Target, a DUF6993 domain-containing protein from Micromonosporaceae (possibly a single domain of it): MVADPTGPQAGALPNHAGNNGWKQRHELSAADQRTGQKLAAQIRPRLEALRAAGDFAPASTQRALLDLGIKADAIEVTAMRPPTGQETPPTGAVYAVHFANVGCVIGDVRPERVMVEITGSAAEFGCLEPFSH

Starting binder, a nanobody: QVQLVESGGGLVQAGGSLRLSCAASGYTSSLRLMGWFRQAPGKEREGVAAMFTRSGSTLYADSVKGRFTISRDKGKNTVYLQMDSLKPEDTATYYCAAAESLFVRLGERHWGQGTQVTVSS

Structure prediction before any mutation:
Amino acid sequence: MVADPTGPQAGALPNHAGNNGWKQRHELSAADQRTGQKLAAQIRPRLEALRAAGDFAPASTQRALLDLGIKADAIEVTAMRPPTGQETPPTGAVYAVHFANVGCVIGDVRPERVMVEITGSAAEFGCLEPFSH
Amino acid sequence: QVQLVESGGGLVQAGGSLRLSCAASGYTSSLRLMGWFRQAPGKEREGVAAMFTRSGSTLYADSVKGRFTISRDKGKNTVYLQMDSLKPEDTATYYCAAAESLFVRLGERHWGQGTQVTVSS
């Protein structure tokens, strides 16, 4: 499905969403890549500690990110969404950290893993969610 | 619903200044970010400047740092982009944008119609 037209509602952005979301992301400069890698290296151990403790509350993930000195405005953490056709969300938390103008560190804390991914934001504002699979 | 209306674009000579305005109306209390993007012909849309709506903290693209300033009015419903020391490469359509969530799939994204900025050499 073609995602919502963005910006100037004209056909300026043909067929950009749904089938290749990663194509819609900004490329990060070398400096932003280094900043993202440094941030990711600080984030991963804190989230692995939560996983080891069995603590999957979104508030706990948010606290861990705040404790690193990341400003609250740049953090969003939410519960995982239920798969299509299911009512109970999977155990875990999904997070996004916005850095620089177009940088994102995204991922999740699940019983089976911690994911930390560095990427550019989408063409409009925001960070894409990590793949649920 | 949120509506964004830009104004202040125009033609200016290199070295000049322009001030863009973005008036937000509707249910604006849910917004997390407001800011400016631009798109030149044949190029991908790029972020220019953004402001976190709660704290007022700002972010800038490296290419505009020191030349452009994002700000807002006392009511926090209008966001401005002061563009100084303009260069021909700043020529683009400038869009105001706002987001309700840092996650693209959560909340809504809002865009203005765009305003043209043309910088002649």

The site centers on target residues Asp73 to Glu76, Val94 to Asn101, and Glu124 to Glu129, a surface that mixes acidic side chains, nonpolar patches and exposed backbone. The nanobody meets it with its three variable loops, CDR1, CDR2 and CDR3, and part of its framework. Numbering runs sequentially along each chain and follows no antibody scheme.

All the structures and binding effects described here are computed, and none is measured. Each variant is built on the current lead, the best design up to that point.

## Variant 1: Ala99Tyr and Phe103Tyr

If the binder is given Ala99Tyr and Phe103Tyr, it is predicted to bind the target worse. In CDR3, Ala99 rests against target Phe125, while Phe103 lies among target Glu76, Thr78, Val94, Tyr95, Ala96 and Glu129. The variant cannot be placed reliably on the target. A much larger residue at 99 or an added hydroxyl at 103 may crowd the interface, but their effects cannot be separated. The starting design remains the lead.

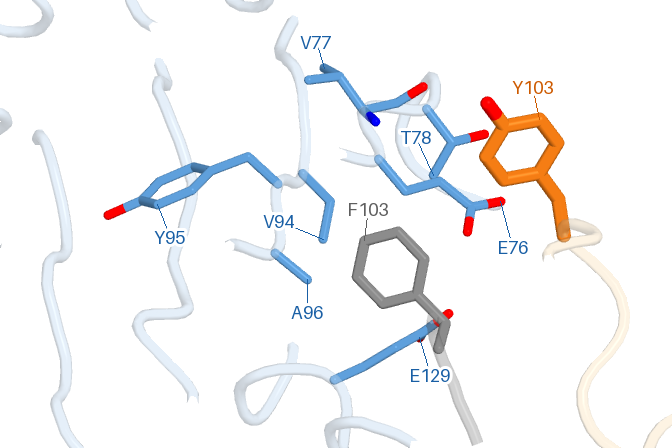
Phe103Tyr laid onto the earlier pose, with the old side chain gray, the new one orange, and target residues including Val94, Tyr95 and Ala96 blue. Throughout, dashed lines are the polar contacts of just the one model drawn; the text follows the consensus of the predictions, so the two can differ.

## Variant 2: Ser57Thr and Leu59Met

What Ser57Thr and Leu59Met produce is tighter predicted binding. In CDR2, neither serine nor threonine at 57 keeps a steady contact. Leu59 touches target Ala100, and the longer, more flexible methionine also reaches target His98. Elsewhere, binder Leu102 meets that histidine too, and the binder's Ala50 backbone and Asp62 gain hydrogen bonds to target Asn101 and Ser29, respectively. Better packing is a plausible cause, though neither swap is tested alone. Both are carried forward.

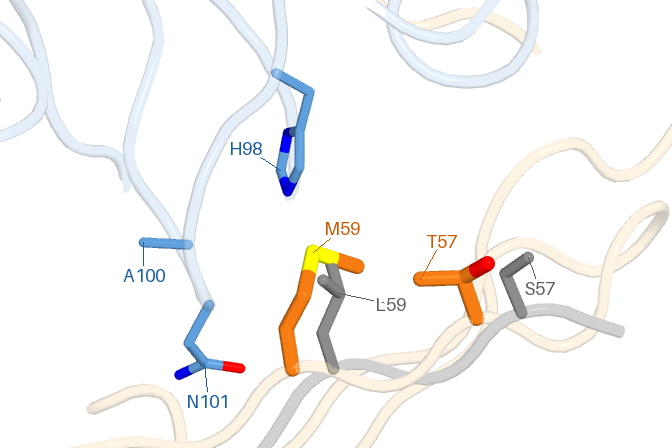
Leu59Met and Ser57Thr, shown with target His98, Ala100 and Asn101.

## Variant 3: Ser101Lys

Once Ser101Lys is introduced, binding is expected to fall far below that of the current lead. Ser101 in CDR3 hydrogen-bonds to target Glu76. Lysine could in principle pair with that acid, yet no dependable complex emerges, suggesting that there is too little room for a long side chain. The swap is dropped.

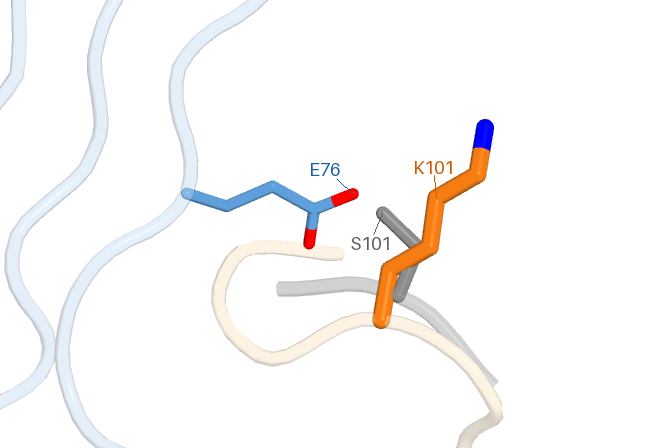
Ser101Lys overlaid on the earlier pose beside target Glu76.

## Variant 4: Arg32Lys and Ala50Lys

If the binder takes on Arg32Lys and Ala50Lys, it is predicted to bind far worse. Arg32 in CDR1 forms a salt bridge with target Glu76 and hydrogen-bonds to the target backbone at Asp73 and Ile75. Ala50 in CDR2 sits against target Phe125. The variant's placement is too uncertain to show new contacts. Burying a long, charged residue beside that ring may be costly, although this pair alone cannot assign blame. The lead is unchanged.

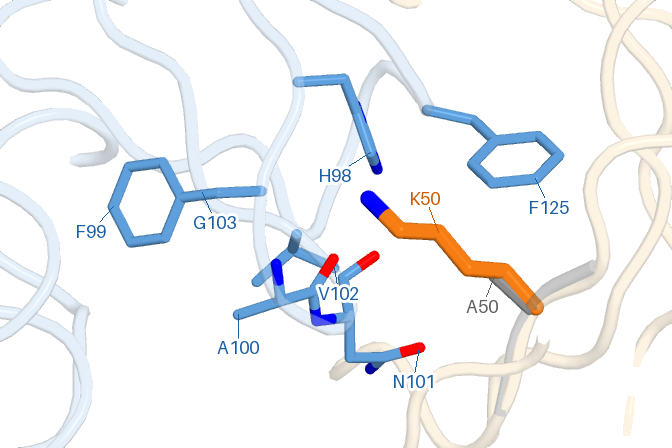
Ala50Lys laid onto the earlier pose near target His98, Asn101 and Phe125.

## Variant 5: Ala98Pro

What Ala98Pro produces is much weaker predicted binding. Binder Ala98, at the base of CDR3, only grazes target Phe125, so direct contact explains little of why the variant finds no convincing fit. Proline restricts the backbone and lacks an amide hydrogen, which may distort the loop that follows. Alanine stays.

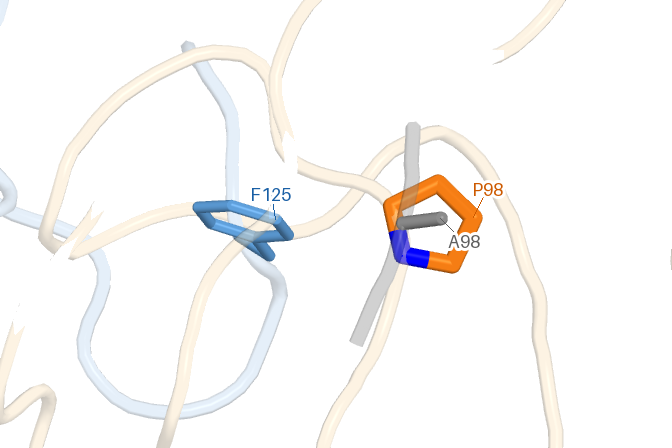
Ala98Pro superimposed on the earlier pose, with target Phe125.

## Variant 6: Ser55Ile and Leu102Asn

With Ser55Ile and Leu102Asn in place, binding is expected to decrease sharply. Ser55 in CDR2 hydrogen-bonds to target Asp73 through both side chain and backbone. Leu102 in CDR3 nestles against target Ala74, Ile75, Glu76 and His98, while its backbone bonds to target Glu76 and Cys127. No trustworthy arrangement is found for the variant. One swap removes a hydroxyl from a polar contact and the other puts a polar amide into a packed position, so either could be responsible. Neither is kept.

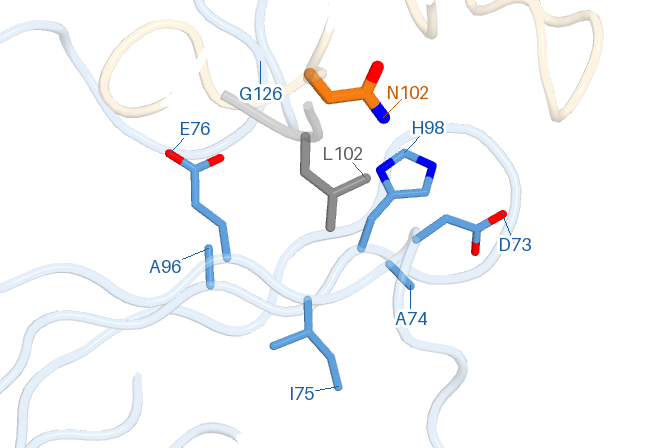
Leu102Asn among target Ala74, Ile75, Glu76 and His98.

## Variant 7: Ala50Asp

If the binder is given Ala50Asp, it is predicted to bind much worse. Alanine offers target Phe125 a small nonpolar surface, and its backbone bonds to target Asn101. With aspartate, the binder has no clear position on the target. A carboxylate probably pays heavily for shedding water beside an aromatic ring, a reading consistent with the earlier variant that put lysine here. The lead keeps Ala50.

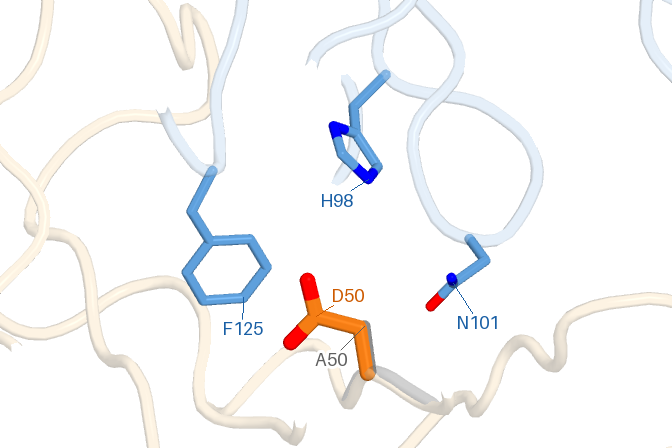
Ala50Asp laid onto the earlier pose near target His98, Asn101 and Phe125.

## Variant 8: Val104Pro

What Val104Pro brings is a large loss of predicted binding. Val104 in CDR3 lies along target Gly126, Cys127 and Leu128, pairing backbone to backbone with Cys127. The variant yields no reliable complex. Proline cannot donate a backbone hydrogen bond and tends to bend an extended chain, so it probably disrupts this pairing. Valine is retained.

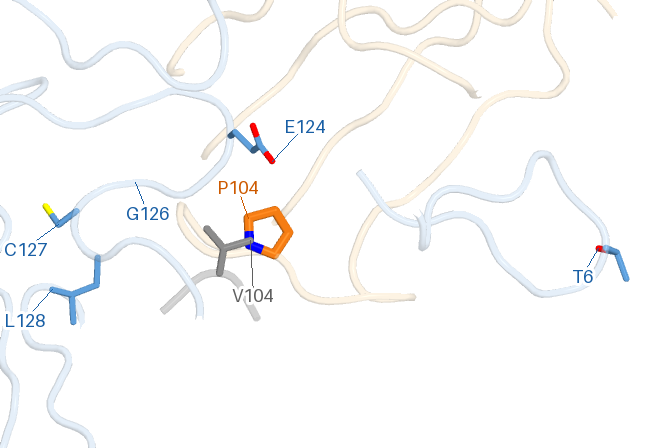
Val104Pro beside target Gly126, Cys127 and Leu128.

## Variant 9: Arg32Lys and Ser101Gly

Once Arg32Lys and Ser101Gly are combined, binding is expected to increase relative to the current lead. Binder Lys32 keeps the hydrogen bond to the backbone of target Ile75 and leans on target Asp73, but loses the salt bridge to target Glu76. Binder Gly101 gives up serine's bond to the same acid.

The binder also shifts. Its Met59 reaches target Phe125 as its Leu33 and Phe37 leave that ring, its Tyr60 replaces Gly47 in bonding to target Asn101, and its Leu102 meets target Ala96. The smaller side chains may permit a better overall seating, though neither can take sole credit. Both swaps join the lead, and the tolerance of Lys32 here points toward Ala50Lys as the likelier problem in variant 4.

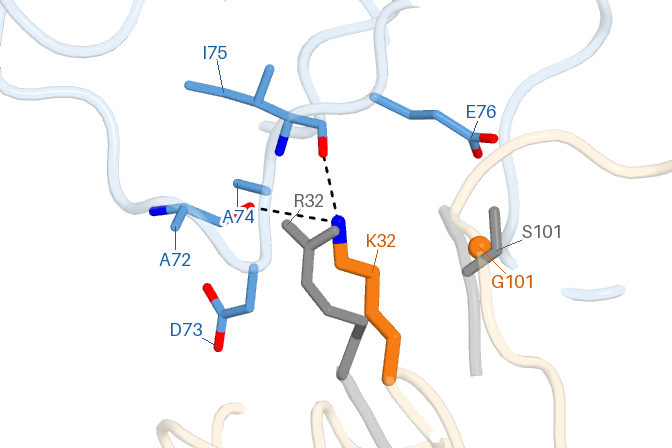
Arg32Lys and Ser101Gly with target Asp73, Ile75 and Glu76.

## Variant 10: Arg105Ser

If the binder receives Arg105Ser, it is predicted to bind far worse. In the current lead, Arg105 of CDR3 forms salt bridges with target Glu76 and Glu129, despite the nearby positive charge of target Arg81. Serine has neither the reach nor the charge to do this, and the variant cannot be positioned with confidence. Attraction to the acids appears to outweigh the repulsion, and arginine stays.

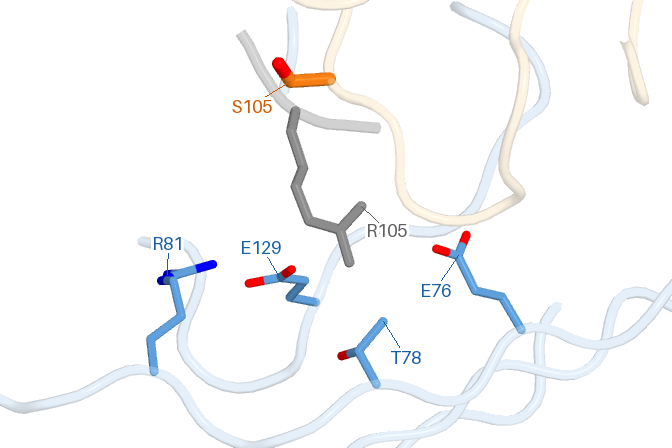
Arg105Ser overlaid on the earlier pose near target Glu76, Arg81 and Glu129.

## Variant 11: Phe103Tyr and Arg109Gln

What Phe103Tyr and Arg109Gln produce is much weaker computed binding. Binder Phe103 covers the patch around target Val94, Ala96 and Leu128, while Arg109, later in CDR3, forms a salt bridge with target Glu124. The variant's own contacts are uncertain. Glutamine removes the charge, and tyrosine may bury a hydroxyl without a partner. Both variants containing Tyr103 fare poorly, but neither isolates it. The lead stands.

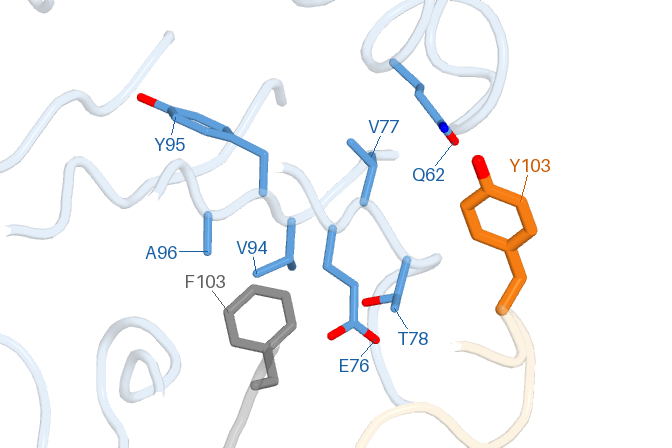
Phe103Tyr laid onto the earlier pose among target Glu76, Val94, Tyr95 and Ala96.

## Variant 12: Phe103Leu and Val104Ser

Once Phe103Leu and Val104Ser are made, binding is expected to decrease. The binder shifts, and its Leu103 still touches target Glu76, Ala96 and Glu129 but misses Val94, Tyr95 and Leu128. Binder Ser104 preserves the backbone pairing with target Cys127, trades target Gly126 for Leu128 and adds a hydrogen bond to target Glu124. That bond may be too little to repay the loss of the ring's broad packing. Both swaps are set aside.

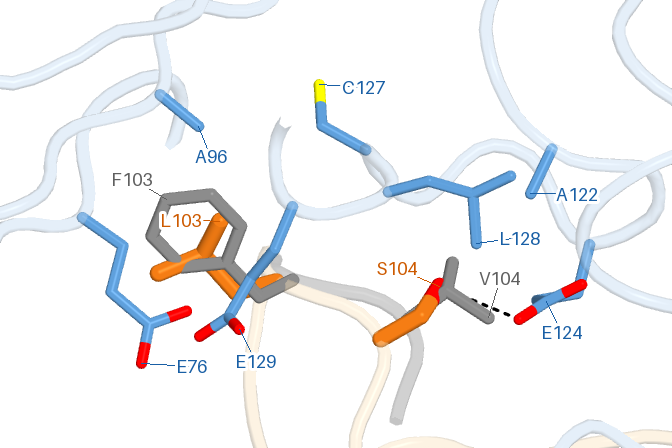
Phe103Leu and Val104Ser with target Glu76, Ala96, Glu124 and Cys127.

## Variant 13: Ser55Arg

If the binder is given Ser55Arg, it is predicted to bind much worse. Arginine forms a salt bridge with target Asp73 in place of serine's side-chain and backbone hydrogen bonds. Binder Tyr60 loses its bond to target Asn101, while binder Arg109 gains one to the backbone of target Glu124. These exchanges do not fully explain so large a drop, though a compact serine may let CDR2 sit closer. Ser55 remains.

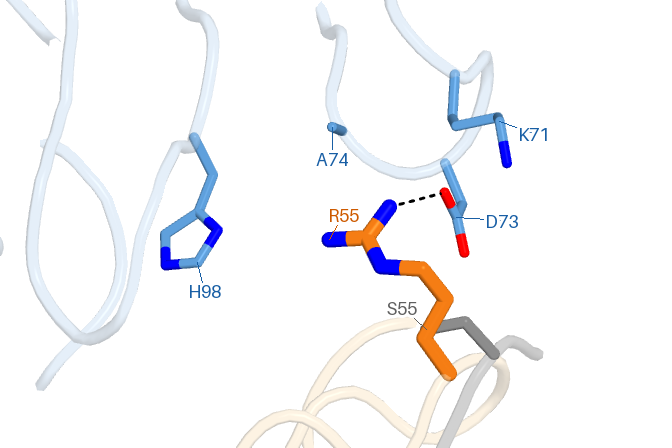
Ser55Arg near target Lys71, Asp73 and Ala74.

## Variant 14: Phe103Thr and Gly107Tyr

What Phe103Thr and Gly107Tyr yield is a steep decline in predicted binding. Phe103 spans a wide target patch that includes Val94 to Ala96, whereas Gly107, also in CDR3, merely brushes target Thr6. No credible fit is found for the variant. Threonine is probably too small to replace the ring, and tyrosine may crowd or stiffen the loop. Neither goes forward.

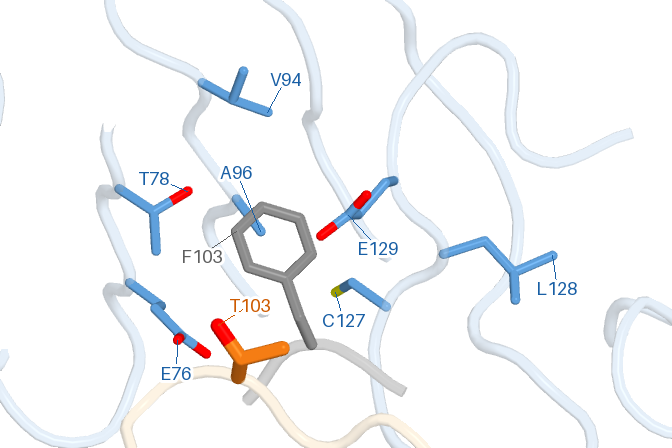
Phe103Thr superimposed on the earlier pose near target Val94, Ala96 and Leu128.

## Variant 15: Leu106Pro and Arg109Asp

With Leu106Pro and Arg109Asp, binding is expected to drop far below that of the current lead. In CDR3, Leu106 rests on target Trp22 and Arg109 pairs with target Glu124. The variant has no well-defined bound arrangement. Aspartate would set one acid against another, while proline could cost both packing and loop shape, so either may contribute. The lead keeps both original residues.

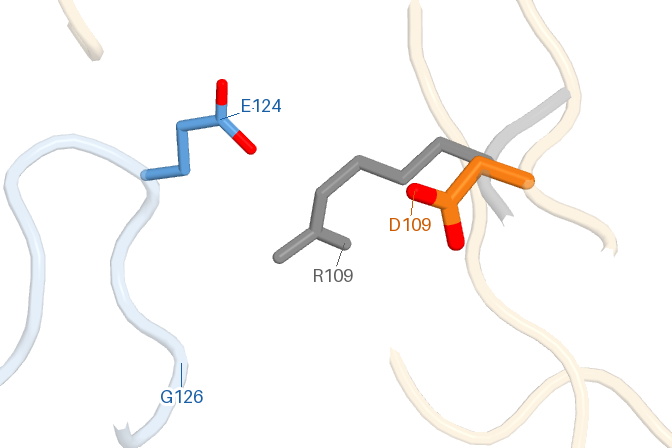
Arg109Asp laid onto the earlier pose beside target Glu124 and Gly126.

## Variant 16: Phe52Leu

If the binder takes on Phe52Leu, it is predicted to bind better. Phe52 in CDR2 contacts target Asp73 and His98, whereas leucine contacts Asp73 and Ala74. Binder Arg54 now packs against target Asp73 and bonds to it through its backbone, and binder Leu102 regains target Ala74. A smaller side chain that is still nonpolar seems to let the loop settle around the aspartate. This variant becomes the current lead.

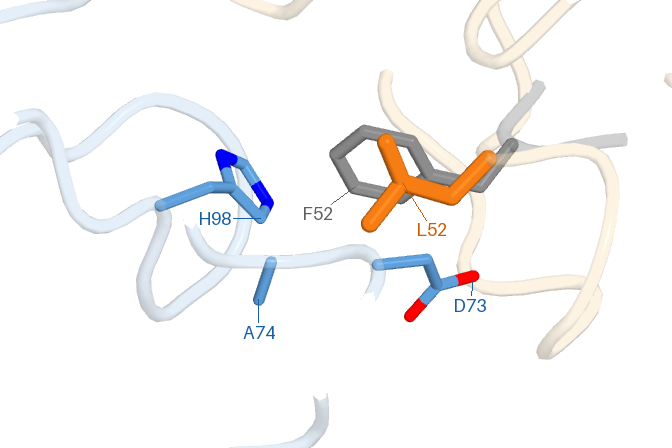
Phe52Leu with target Asp73, Ala74 and His98.

## Variant 17: Leu52Lys

What Leu52Lys produces is far weaker modelled binding. Lysine exchanges leucine's contact with target Ala74 for His98 and touches target Asp73 without forming a salt bridge. The binder shifts, its Arg54 leaves Asp73, and its Lys32 loses the bond to target Ile75. A long, charged side chain apparently unsettles the close fit that leucine allows. Leu52 is kept.

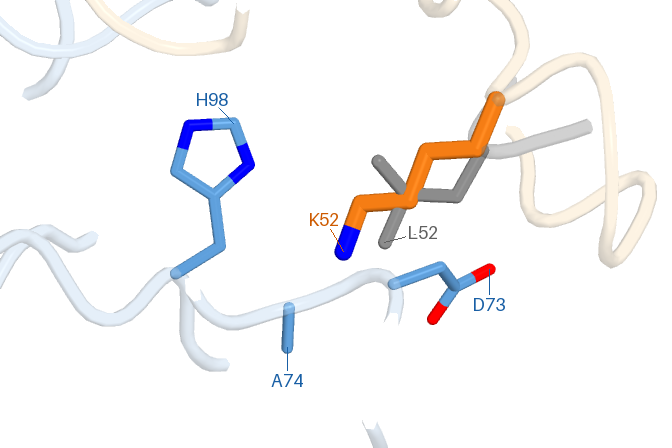
Leu52Lys with target Asp73, Ala74 and His98.

## The resulting design

The best design overall is variant 16, which carries Arg32Lys, Phe52Leu, Ser57Thr, Leu59Met and Ser101Gly. It is predicted to bind far better than the start, with moderate confidence in the modelled interface.

Its sequence is: QVQLVESGGGLVQAGGSLRLSCAASGYTSSLKLMGWFRQAPGKEREGVAAMLTRSGTTMYADSVKGRFTISRDKGKNTVYLQMDSLKPEDTATYYCAAAEGLFVRLGERHWGQGTQVTVSS

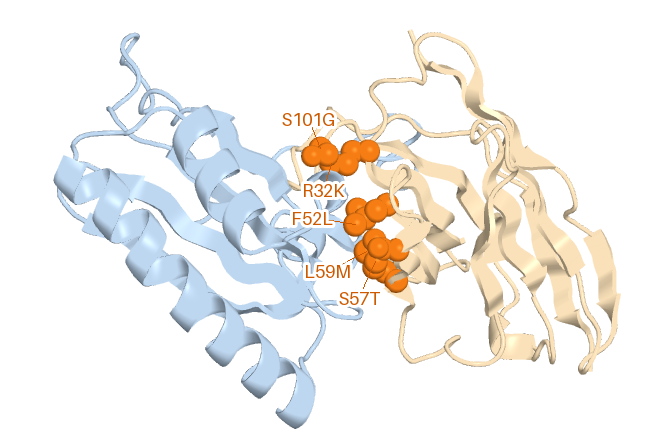
The whole final complex, with the target pale blue, the binder pale orange, and side chains that differ from the start as orange spheres.

The predictions favor a binder anchored by CDR3. Its Leu102 and Val104 supply nonpolar packing and pair with the backbone of target Cys127, and its Phe103 spreads an aromatic ring over target Val94 to Ala96. Long, positive side chains suit the flanks of this core, with binder Arg105 facing target Glu76 and Glu129 and binder Arg109 lying against target Glu124.

Around that anchor, the favored binder has a small nonpolar residue at 50 against target Phe125, leucine at 52 and serine at 55 beside target Asp73, and a flexible methionine at 59, tested only together with Thr57. Lys32 and Gly101 are likewise supported as a pair.

The predictions argue against proline in CDR3 at 98 or 104 and, less directly, against replacing Phe103. They also disfavor charge at binder positions 50, 52, 55 and 101. Acidic as this site is, those positions appear to need a close, uncharged fit.